User: The target is the DUF2158 domain-containing protein from Snodgrassella, and the binder is a nanobody, each numbered sequentially along its chain.

Target sequence: MNYPNGDEIRAGDILGLEGGMTGLVLCSFDSKDYLPEFDYEFWIDTCKTGIMVDTDVAGLIHYSEPNSNFKLLKRKSKNSLNTSVF

Starting binder, the first template: QVQLQESGGGLVQPGGSLRLSCAASGRNFRYAAMSWFRQAPGKEREFVATANGSGGRTFYADSVQGRFTVSRDNAKNTVYLQMNSLKPEDTAVYYCAISAISAGSGPIDYWGQGTQVTVSS

Here is the predicted structure of the unmutated complex.
Amino acid sequence: MNYPNGDEIRAGDILGLEGGMTGLVLCSFDSKDYLPEFDYEFWIDTCKTGIMVDTDVAGLIHYSEPNSNFKLLKRKSKNSLNTSVF
Amino acid sequence: QVQLQESGGGLVQPGGSLRLSCAASGRNFRYAAMSWFRQAPGKEREFVATANGSGGRTFYADSVQGRFTVSRDNAKNTVYLQMNSLKPEDTAVYYCAISAISAGSGPIDYWGQGTQVTVSS
Repeated sequence: MNYPNGDEIRAGDILGLEGGMTGLVLCSFDSKDYLPEFDYEFWIDTCKTGIMVDTDVAGLIHYSEPNSNFKLLKRKSKNSLNTSVF
Repeated sequence: QVQLQESGGGLVQPGGSLRLSCAASGRNFRYAAMSWFRQAPGKEREFVATANGSGGRTFYADSVQGRFTVSRDNAKNTVYLQMNSLKPEDTAVYYCAISAISAGSGPIDYWGQGTQVTVSS
């Protein structure tokens, strides 16, 4: 799954969403790219494709289709996110 | 499969307090939203509170704001509901849930079996 400009969405991205909502990309199911402690094996059977996003106001949202509102706000290395206490 | 086990329900007098617990087992739900719902006799199940996995954000129904506190311990895969200043209107079966939303498909919820809370003089 890609941003509107064609760049790949990666786990660890902070993305902008509709209505000023923001989120942390936990997983890209399409590329099997996910943060540590994300339970890929549990969610893949229900979600199948797309991305899982931990949003600031709506909890977990799974997007199966690209969204024209997706905007990369910040890209963090997965190692930096791993050292953050949960 | 995920298993949710609620505990801490019981009978309490008005103005009293209870603390509910819900342990998730079988899976790590570090990032999942963990929520409380309740259902009173003859009514639909209603939202009470949620604790998001990331950032520790919490949300409450207006009817419990200021009286109930939701928290979670990610190391134990456990969510808690501290209920203070209890009223007869709080009498219900309280359910724990693991939640997400699939855009265009709707809610994804995994429910516990519930624990009874009764507030009566």

Advisor: Every structure and every binding outcome discussed here comes from computer prediction; none has been measured.

User: The first candidate carries Y31Q. Y31 is in the binder's CDR1 and packs against L26, E37 and F38 of the target. Is it correct to say that this candidate outperforms the template in binding?

Advisor: Incorrect; it is predicted to underperform, so the template stays as it is. The model gives no reliable placement for Q31, so its new contacts can't be read. A likely reason is that glutamine is polar and has no aromatic ring to cover the greasy L26 and F38.

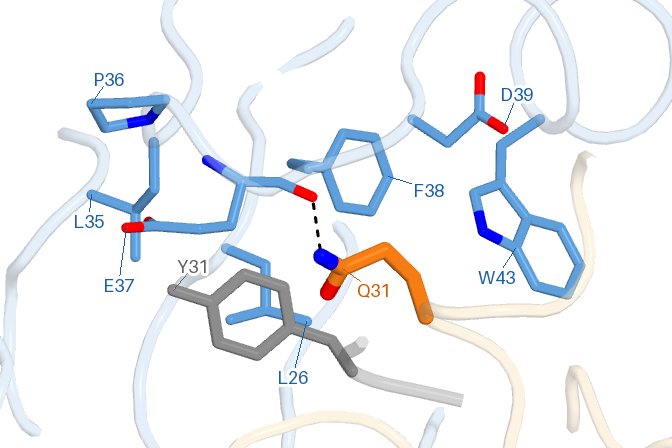
Y31Q in CDR1, with the old side chain in gray, the new one in orange and target residues including L26, E37 and F38 in blue. Throughout, dashed lines are the polar contacts of just the one model drawn; the text counts only contacts that most of the models share.

User: Next is R57I, in CDR2. The R57 side chain hydrogen-bonds to the backbone of target D56 and also packs against that residue. Is binding lost with this mutation?

Advisor: Yes, predicted binding declines, and the template is unchanged. I57 has no trustworthy pose. Isoleucine's side chain can't form hydrogen bonds, so the link to D56 would probably go, along with a positive charge that suits an acidic neighbor.

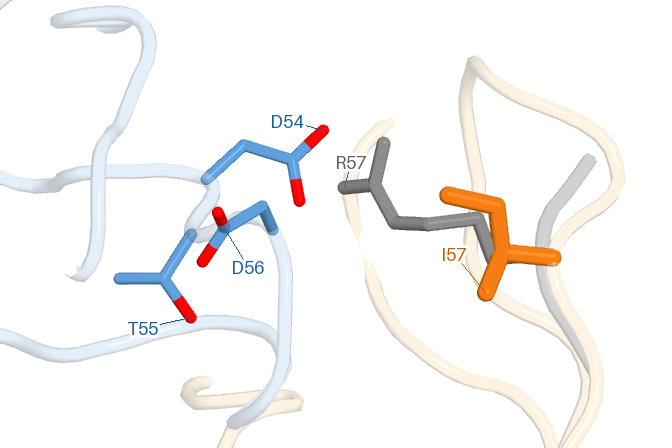
R57I in CDR2, laid onto the earlier design's pose, near target residues D54, T55 and D56.

User: Now A103R, in CDR3. A103 pairs with target H62, backbone to backbone, while its small side chain rests on Y63. Does the candidate still hold onto the target as well as before?

Advisor: No, it is expected to hold on less well, and the template stays. The prediction doesn't settle where R103 goes. Arginine is far larger than alanine and charged, so it may be hard to fit where the two backbones run so close.

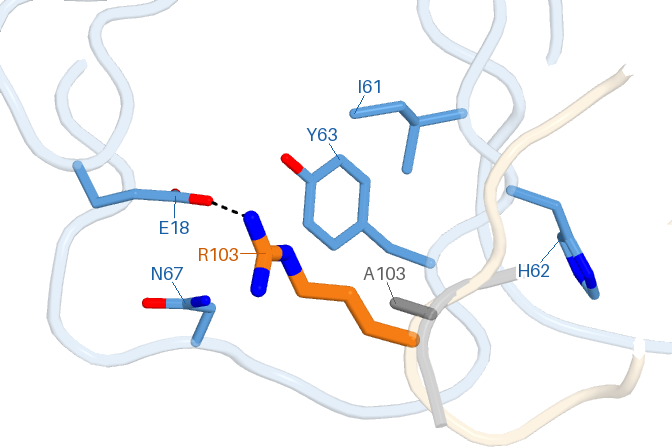
A103R in CDR3, near target residues I61, H62 and Y63.

User: The next candidate has two mutations, F29P in CDR1 and I108R in CDR3. F29 packs against target F42, and I108 against T46. Does this pair outperform the template?

Advisor: No; the modelled binding is worse, and the template is kept. Neither new residue is placed with confidence. Proline has no aromatic ring to offer F42, and arginine puts a charge where a greasy side chain sat, but the two were tried together, so the blame can't be divided.

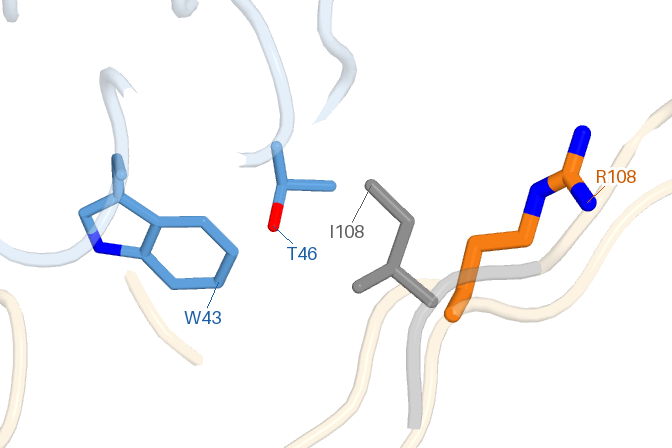
I108R in CDR3, laid onto the earlier design's pose, near target residues W43 and T46.

User: Another pair: R27Y in CDR1 and A103F in CDR3. R27 forms a salt bridge with target D39 and packs on F42; A103 has the H62 backbone pairing and the Y63 contact. Is binding lost?

Advisor: Yes, it is predicted to weaken, so the template carries on unchanged. The model commits to no pose for Y27 or F103. R27Y gives up the salt bridge and A103F brings in bulk, as A103R did. Either could be responsible; this candidate alone can't say.

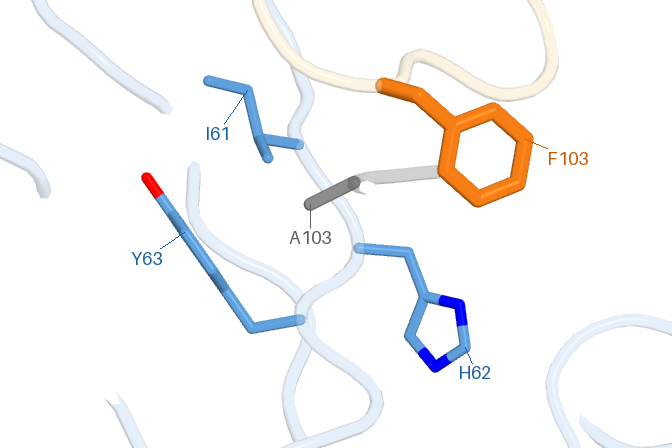
A103F in CDR3, near target residues I61, H62 and Y63.

User: Then R27K with I101S. R27 again starts with its D39 salt bridge and its packing on F42, and I101, in CDR3, pairs backbone to backbone with target L60 and H62. Does this candidate hold on as well as the template?

Advisor: No, less well by the prediction, and the template remains. The contacts of K27 and S101 can't be read reliably. Lysine keeps the positive charge, so loss of charge at 27 isn't the explanation. Serine is smaller and more polar than isoleucine, which may matter, but the mutations aren't separated.

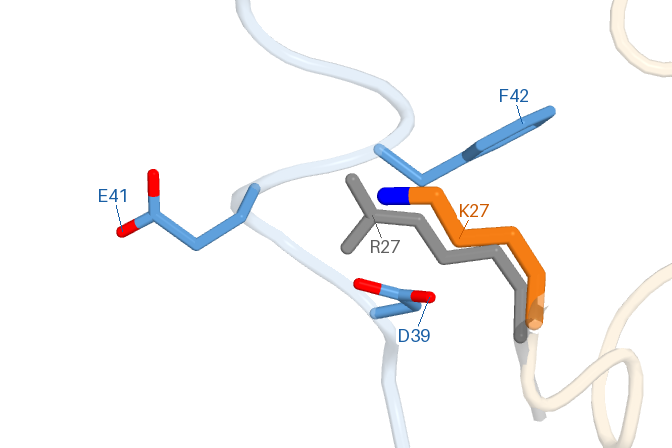
R27K in CDR1, near target residues D39, E41 and F42.

User: F29V comes alone this time. F29 packs on target F42. Is it correct that this candidate outperforms the template?

Advisor: Incorrect; predicted performance is on par, so the template is retained. V29 makes no steady contact with the target. Elsewhere, though, the binder's A33 now packs on L60, N52 hydrogen-bonds to the backbone of T55, and I98 packs on F42. Those gains may offset the lost ring.

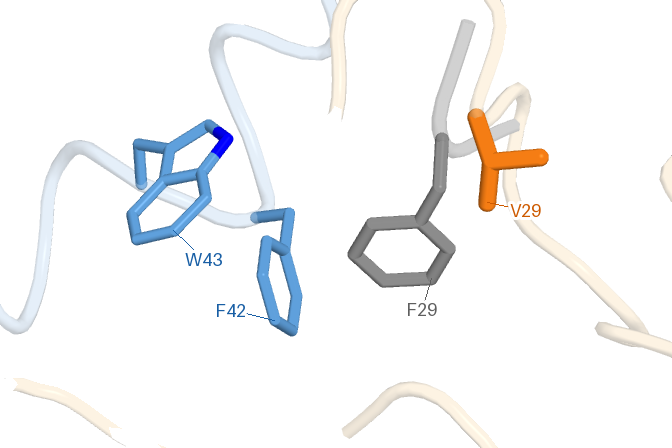
F29V in CDR1, near target residues F42 and W43.

User: Next, S102Q in CDR3. S102 hydrogen-bonds to target H62 and packs against it. Is binding lost?

Advisor: No, it's gained, according to the prediction, and S102Q becomes part of the template. Q102 still hydrogen-bonds to H62 and packs on it, so the listed contacts don't explain the improvement. They show only that the longer polar side chain is compatible with H62.

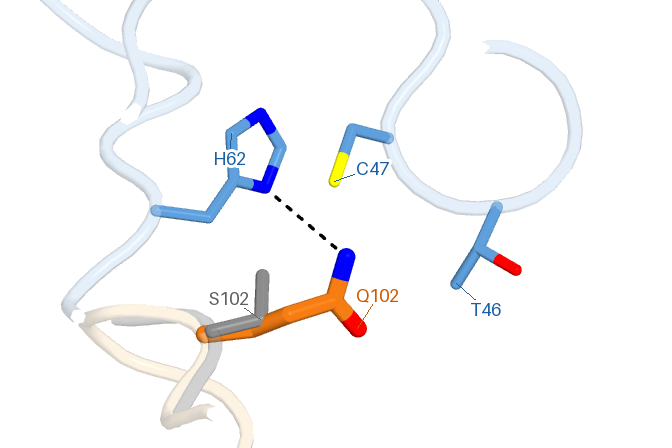
S102Q in CDR3, near target residues T46, C47 and H62.

User: On that new template, the candidate is A32E in CDR1 plus S99G in CDR3. Both old residues only graze target W43 and L60. Does it still hold on as well as before?

Advisor: No, the model expects much weaker binding, and the template with S102Q stands. No dependable pose emerges for E32 or G99. Glutamate would bring a negative charge beside the largely nonpolar W43 and L60, a plausible problem, though S99G could contribute too.

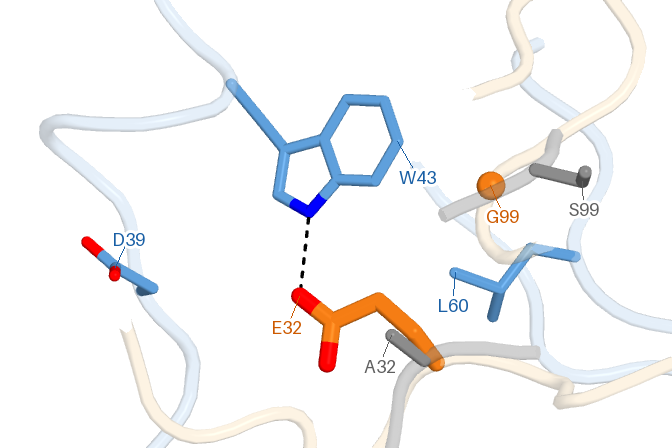
A32E in CDR1 and S99G in CDR3, near target residues D39, W43 and L60.

User: Y31Q again, now on the S102Q template, where Y31 packs on target L26, L35, E37 and F38. Does it outperform this template?

Advisor: No; it is predicted to fall far behind, and the template is unchanged. Q31 again lacks a settled position. The earlier inference still fits: a polar side chain is a poor substitute for an aromatic ring against L26, L35 and F38.

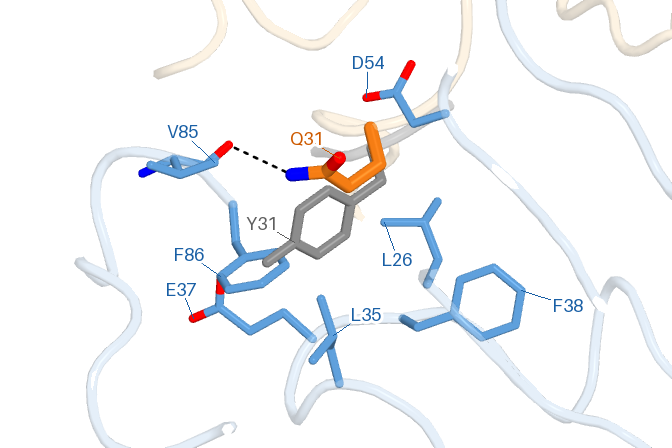
Y31Q in CDR1 on the S102Q template, near target residues including L26, L35, E37 and F38.

User: R30K in CDR1 and I108T in CDR3 come together. R30 has a salt bridge with target E37, and I108 packs on T46. Is binding lost?

Advisor: Yes, predicted binding drops sharply, and the template stays put. Neither K30 nor T108 is confidently placed. Lysine keeps the charge that E37 favors, so charge alone doesn't account for the drop. Threonine is smaller and less greasy than isoleucine, but the pair leaves the cause open.

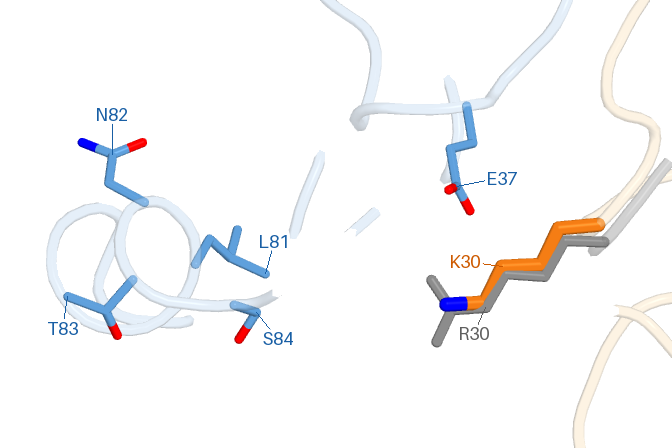
R30K in CDR1, near target residues including E37 and L81.

User: G104Q, in CDR3, is next. G104 makes no steady contact with the target. Does the candidate hold on as well as the template?

Advisor: Yes, and even better in the prediction, so G104Q joins S102Q in the template. Q104 now packs on target E65, while I108 loses its contact with T46. Glycine has no side chain to reach out with; glutamine does, and its polar end should tolerate an acidic neighbor.

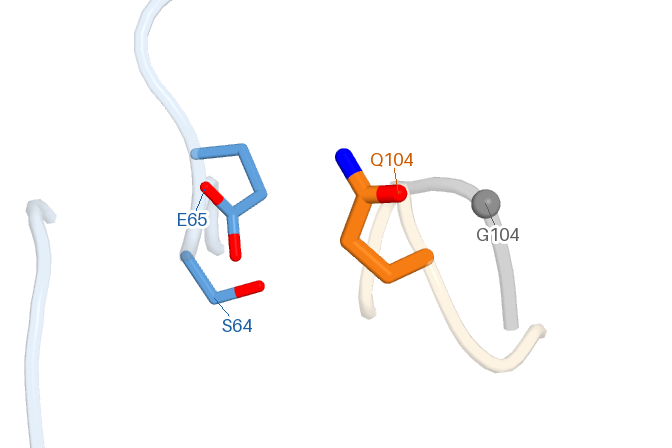
G104Q in CDR3, near target residues S64 and E65.

User: Now N28R in CDR1 with F59K in CDR2. N28 lies loosely near target E37 and D39, and F59 has a slight contact with V57. Does this pair outperform the template?

Advisor: Incorrect; it is predicted to do far worse, and the template keeps only S102Q and G104Q. The poses of R28 and K59 are too uncertain to interpret. An arginine near two acids looks sensible, whereas a lysine replacing an aromatic beside V57 looks less so, but this candidate can't separate them.

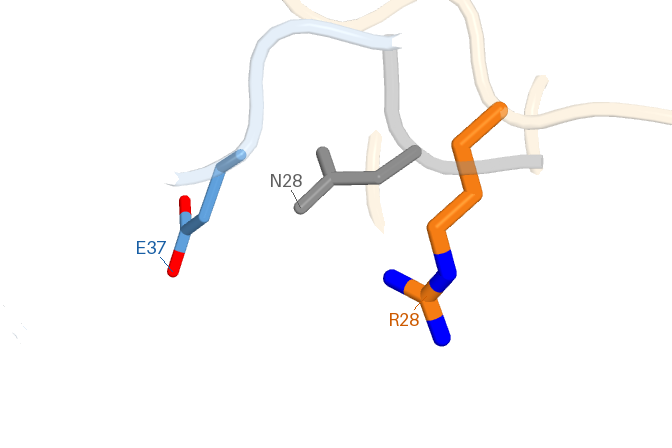
N28R in CDR1, near target residue E37.

User: N28R returns, this time with A33V, also in CDR1. N28 is still loosely placed by E37 and D39, and A33 only brushes target L60. Is binding lost?

Advisor: No, a gain is predicted, and both mutations enter the template. R28 packs on E37 and D39, V33 packs on G59 and L60, and I98 picks up F42, while R27 lets go of F42. Positive charge near acids and a larger greasy side chain by L60 both make sense, though their shares are unknown.

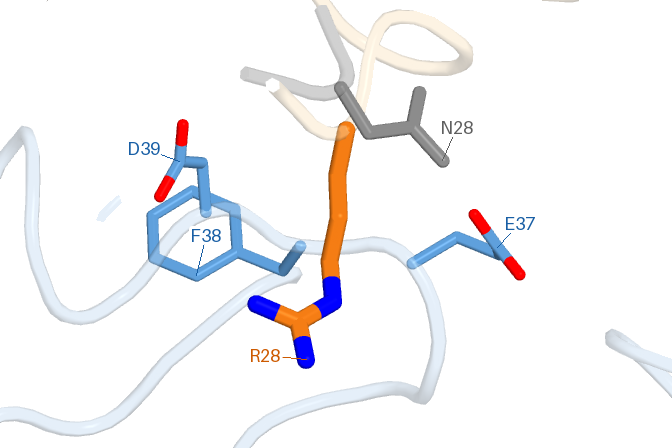
N28R in CDR1, near target residues E37, F38 and D39.

User: R27Y is tried alone on this template. R27 packs on target D39 and forms a salt bridge with it. Does the candidate hold on as well as before?

Advisor: Yes, and far better by the model's estimate, so R27Y is carried forward. Y27 packs on D39 and F42 and hydrogen-bonds to W43. R28 adds packing on F38 and a hydrogen bond from its own backbone to D39; R57 shifts its packing from D56 to V57, and Y31 loses F38. Probably an aromatic ring suits F42, while nearby R28 still supplies positive charge.

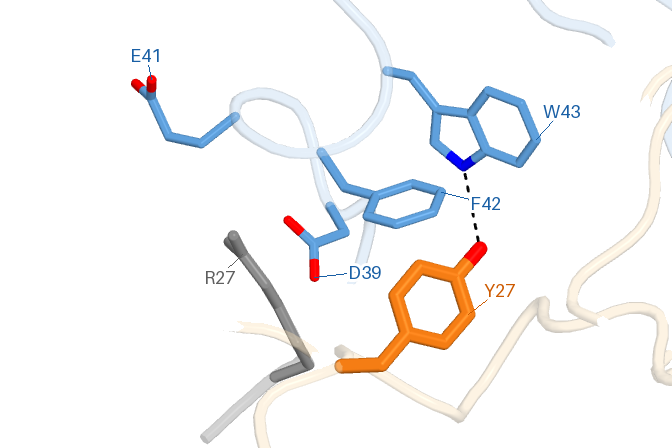
R27Y in CDR1, near target residues D39, E41, F42 and W43.

User: Next is R57H in CDR2. The R57 side chain hydrogen-bonds to the backbone of D56 and packs on V57. Does it outperform the template?

Advisor: Incorrect; predicted performance is on par, and the template keeps R57. H57 retains the hydrogen bond to the D56 backbone but drops the V57 packing. Unlike isoleucine, histidine can hydrogen-bond through its side chain, which may be why little changes.

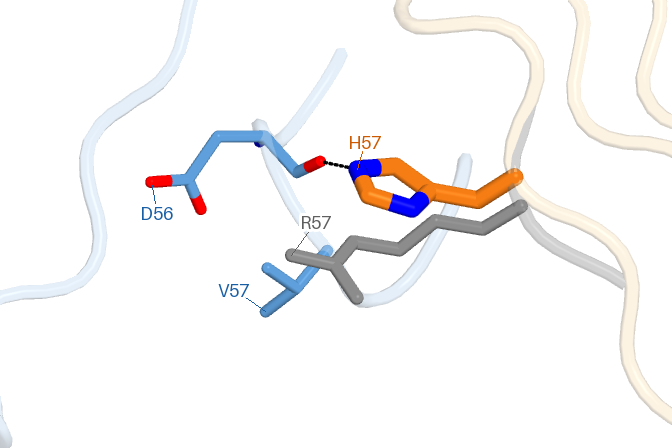
R57H in CDR2, near target residues D56 and V57.

User: Which design is best overall, then?

Advisor: The template carrying S102Q, G104Q, N28R, A33V and R27Y, which is predicted to bind far better than the starting design.

Final binder sequence: QVQLQESGGGLVQPGGSLRLSCAASGYRFRYAVMSWFRQAPGKEREFVATANGSGGRTFYADSVQGRFTVSRDNAKNTVYLQMNSLKPEDTAVYYCAISAIQAQSGPIDYWGQGTQVTVSS

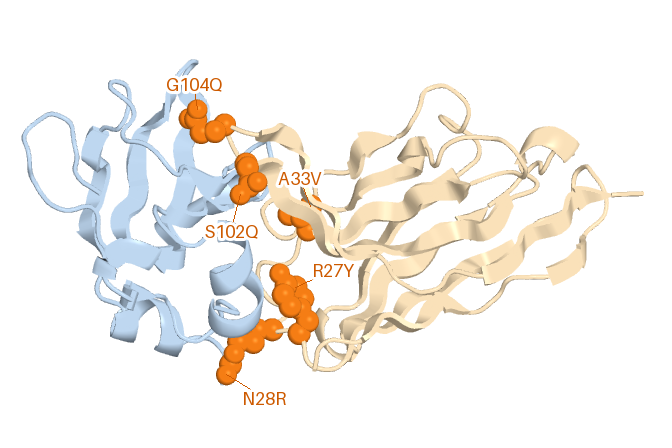
The whole final complex, with the target in pale blue, the binder in pale orange and the side chains that differ from the start as orange spheres.

User: So what does this target want from a binder?

Advisor: The predictions favor a CDR1 that is both aromatic and positively charged. At 31, tyrosine covers L26 and lies by E37, and glutamine fared worse both times. At 27, tyrosine suits F42 and W43 in the final setting; its earlier failure came alongside A103F. Arginine at 28 suits E37 and D39, but it succeeded with A33V and failed with F59K, so its own share is uncertain. Arginine at 30 also sits on E37. Valine at 33 gives L60 a greasy partner.

In CDR2, position 57 seems to need a side chain that can hydrogen-bond to the D56 backbone: arginine or histidine, not isoleucine.

In CDR3, the backbones of I101 and A103 pair with the target's L60–H62 stretch. Position 103 is best kept small, since arginine did worse alone and phenylalanine did worse in a pair. Glutamine is favored at 102, by H62, and at 104, by E65.

The predictions also advise caution about a negative charge near W43 and L60, or a lysine at 59, though each was tried only alongside another mutation. Position 29 looks more forgiving: valine matched phenylalanine there, and proline was tested only in a pair.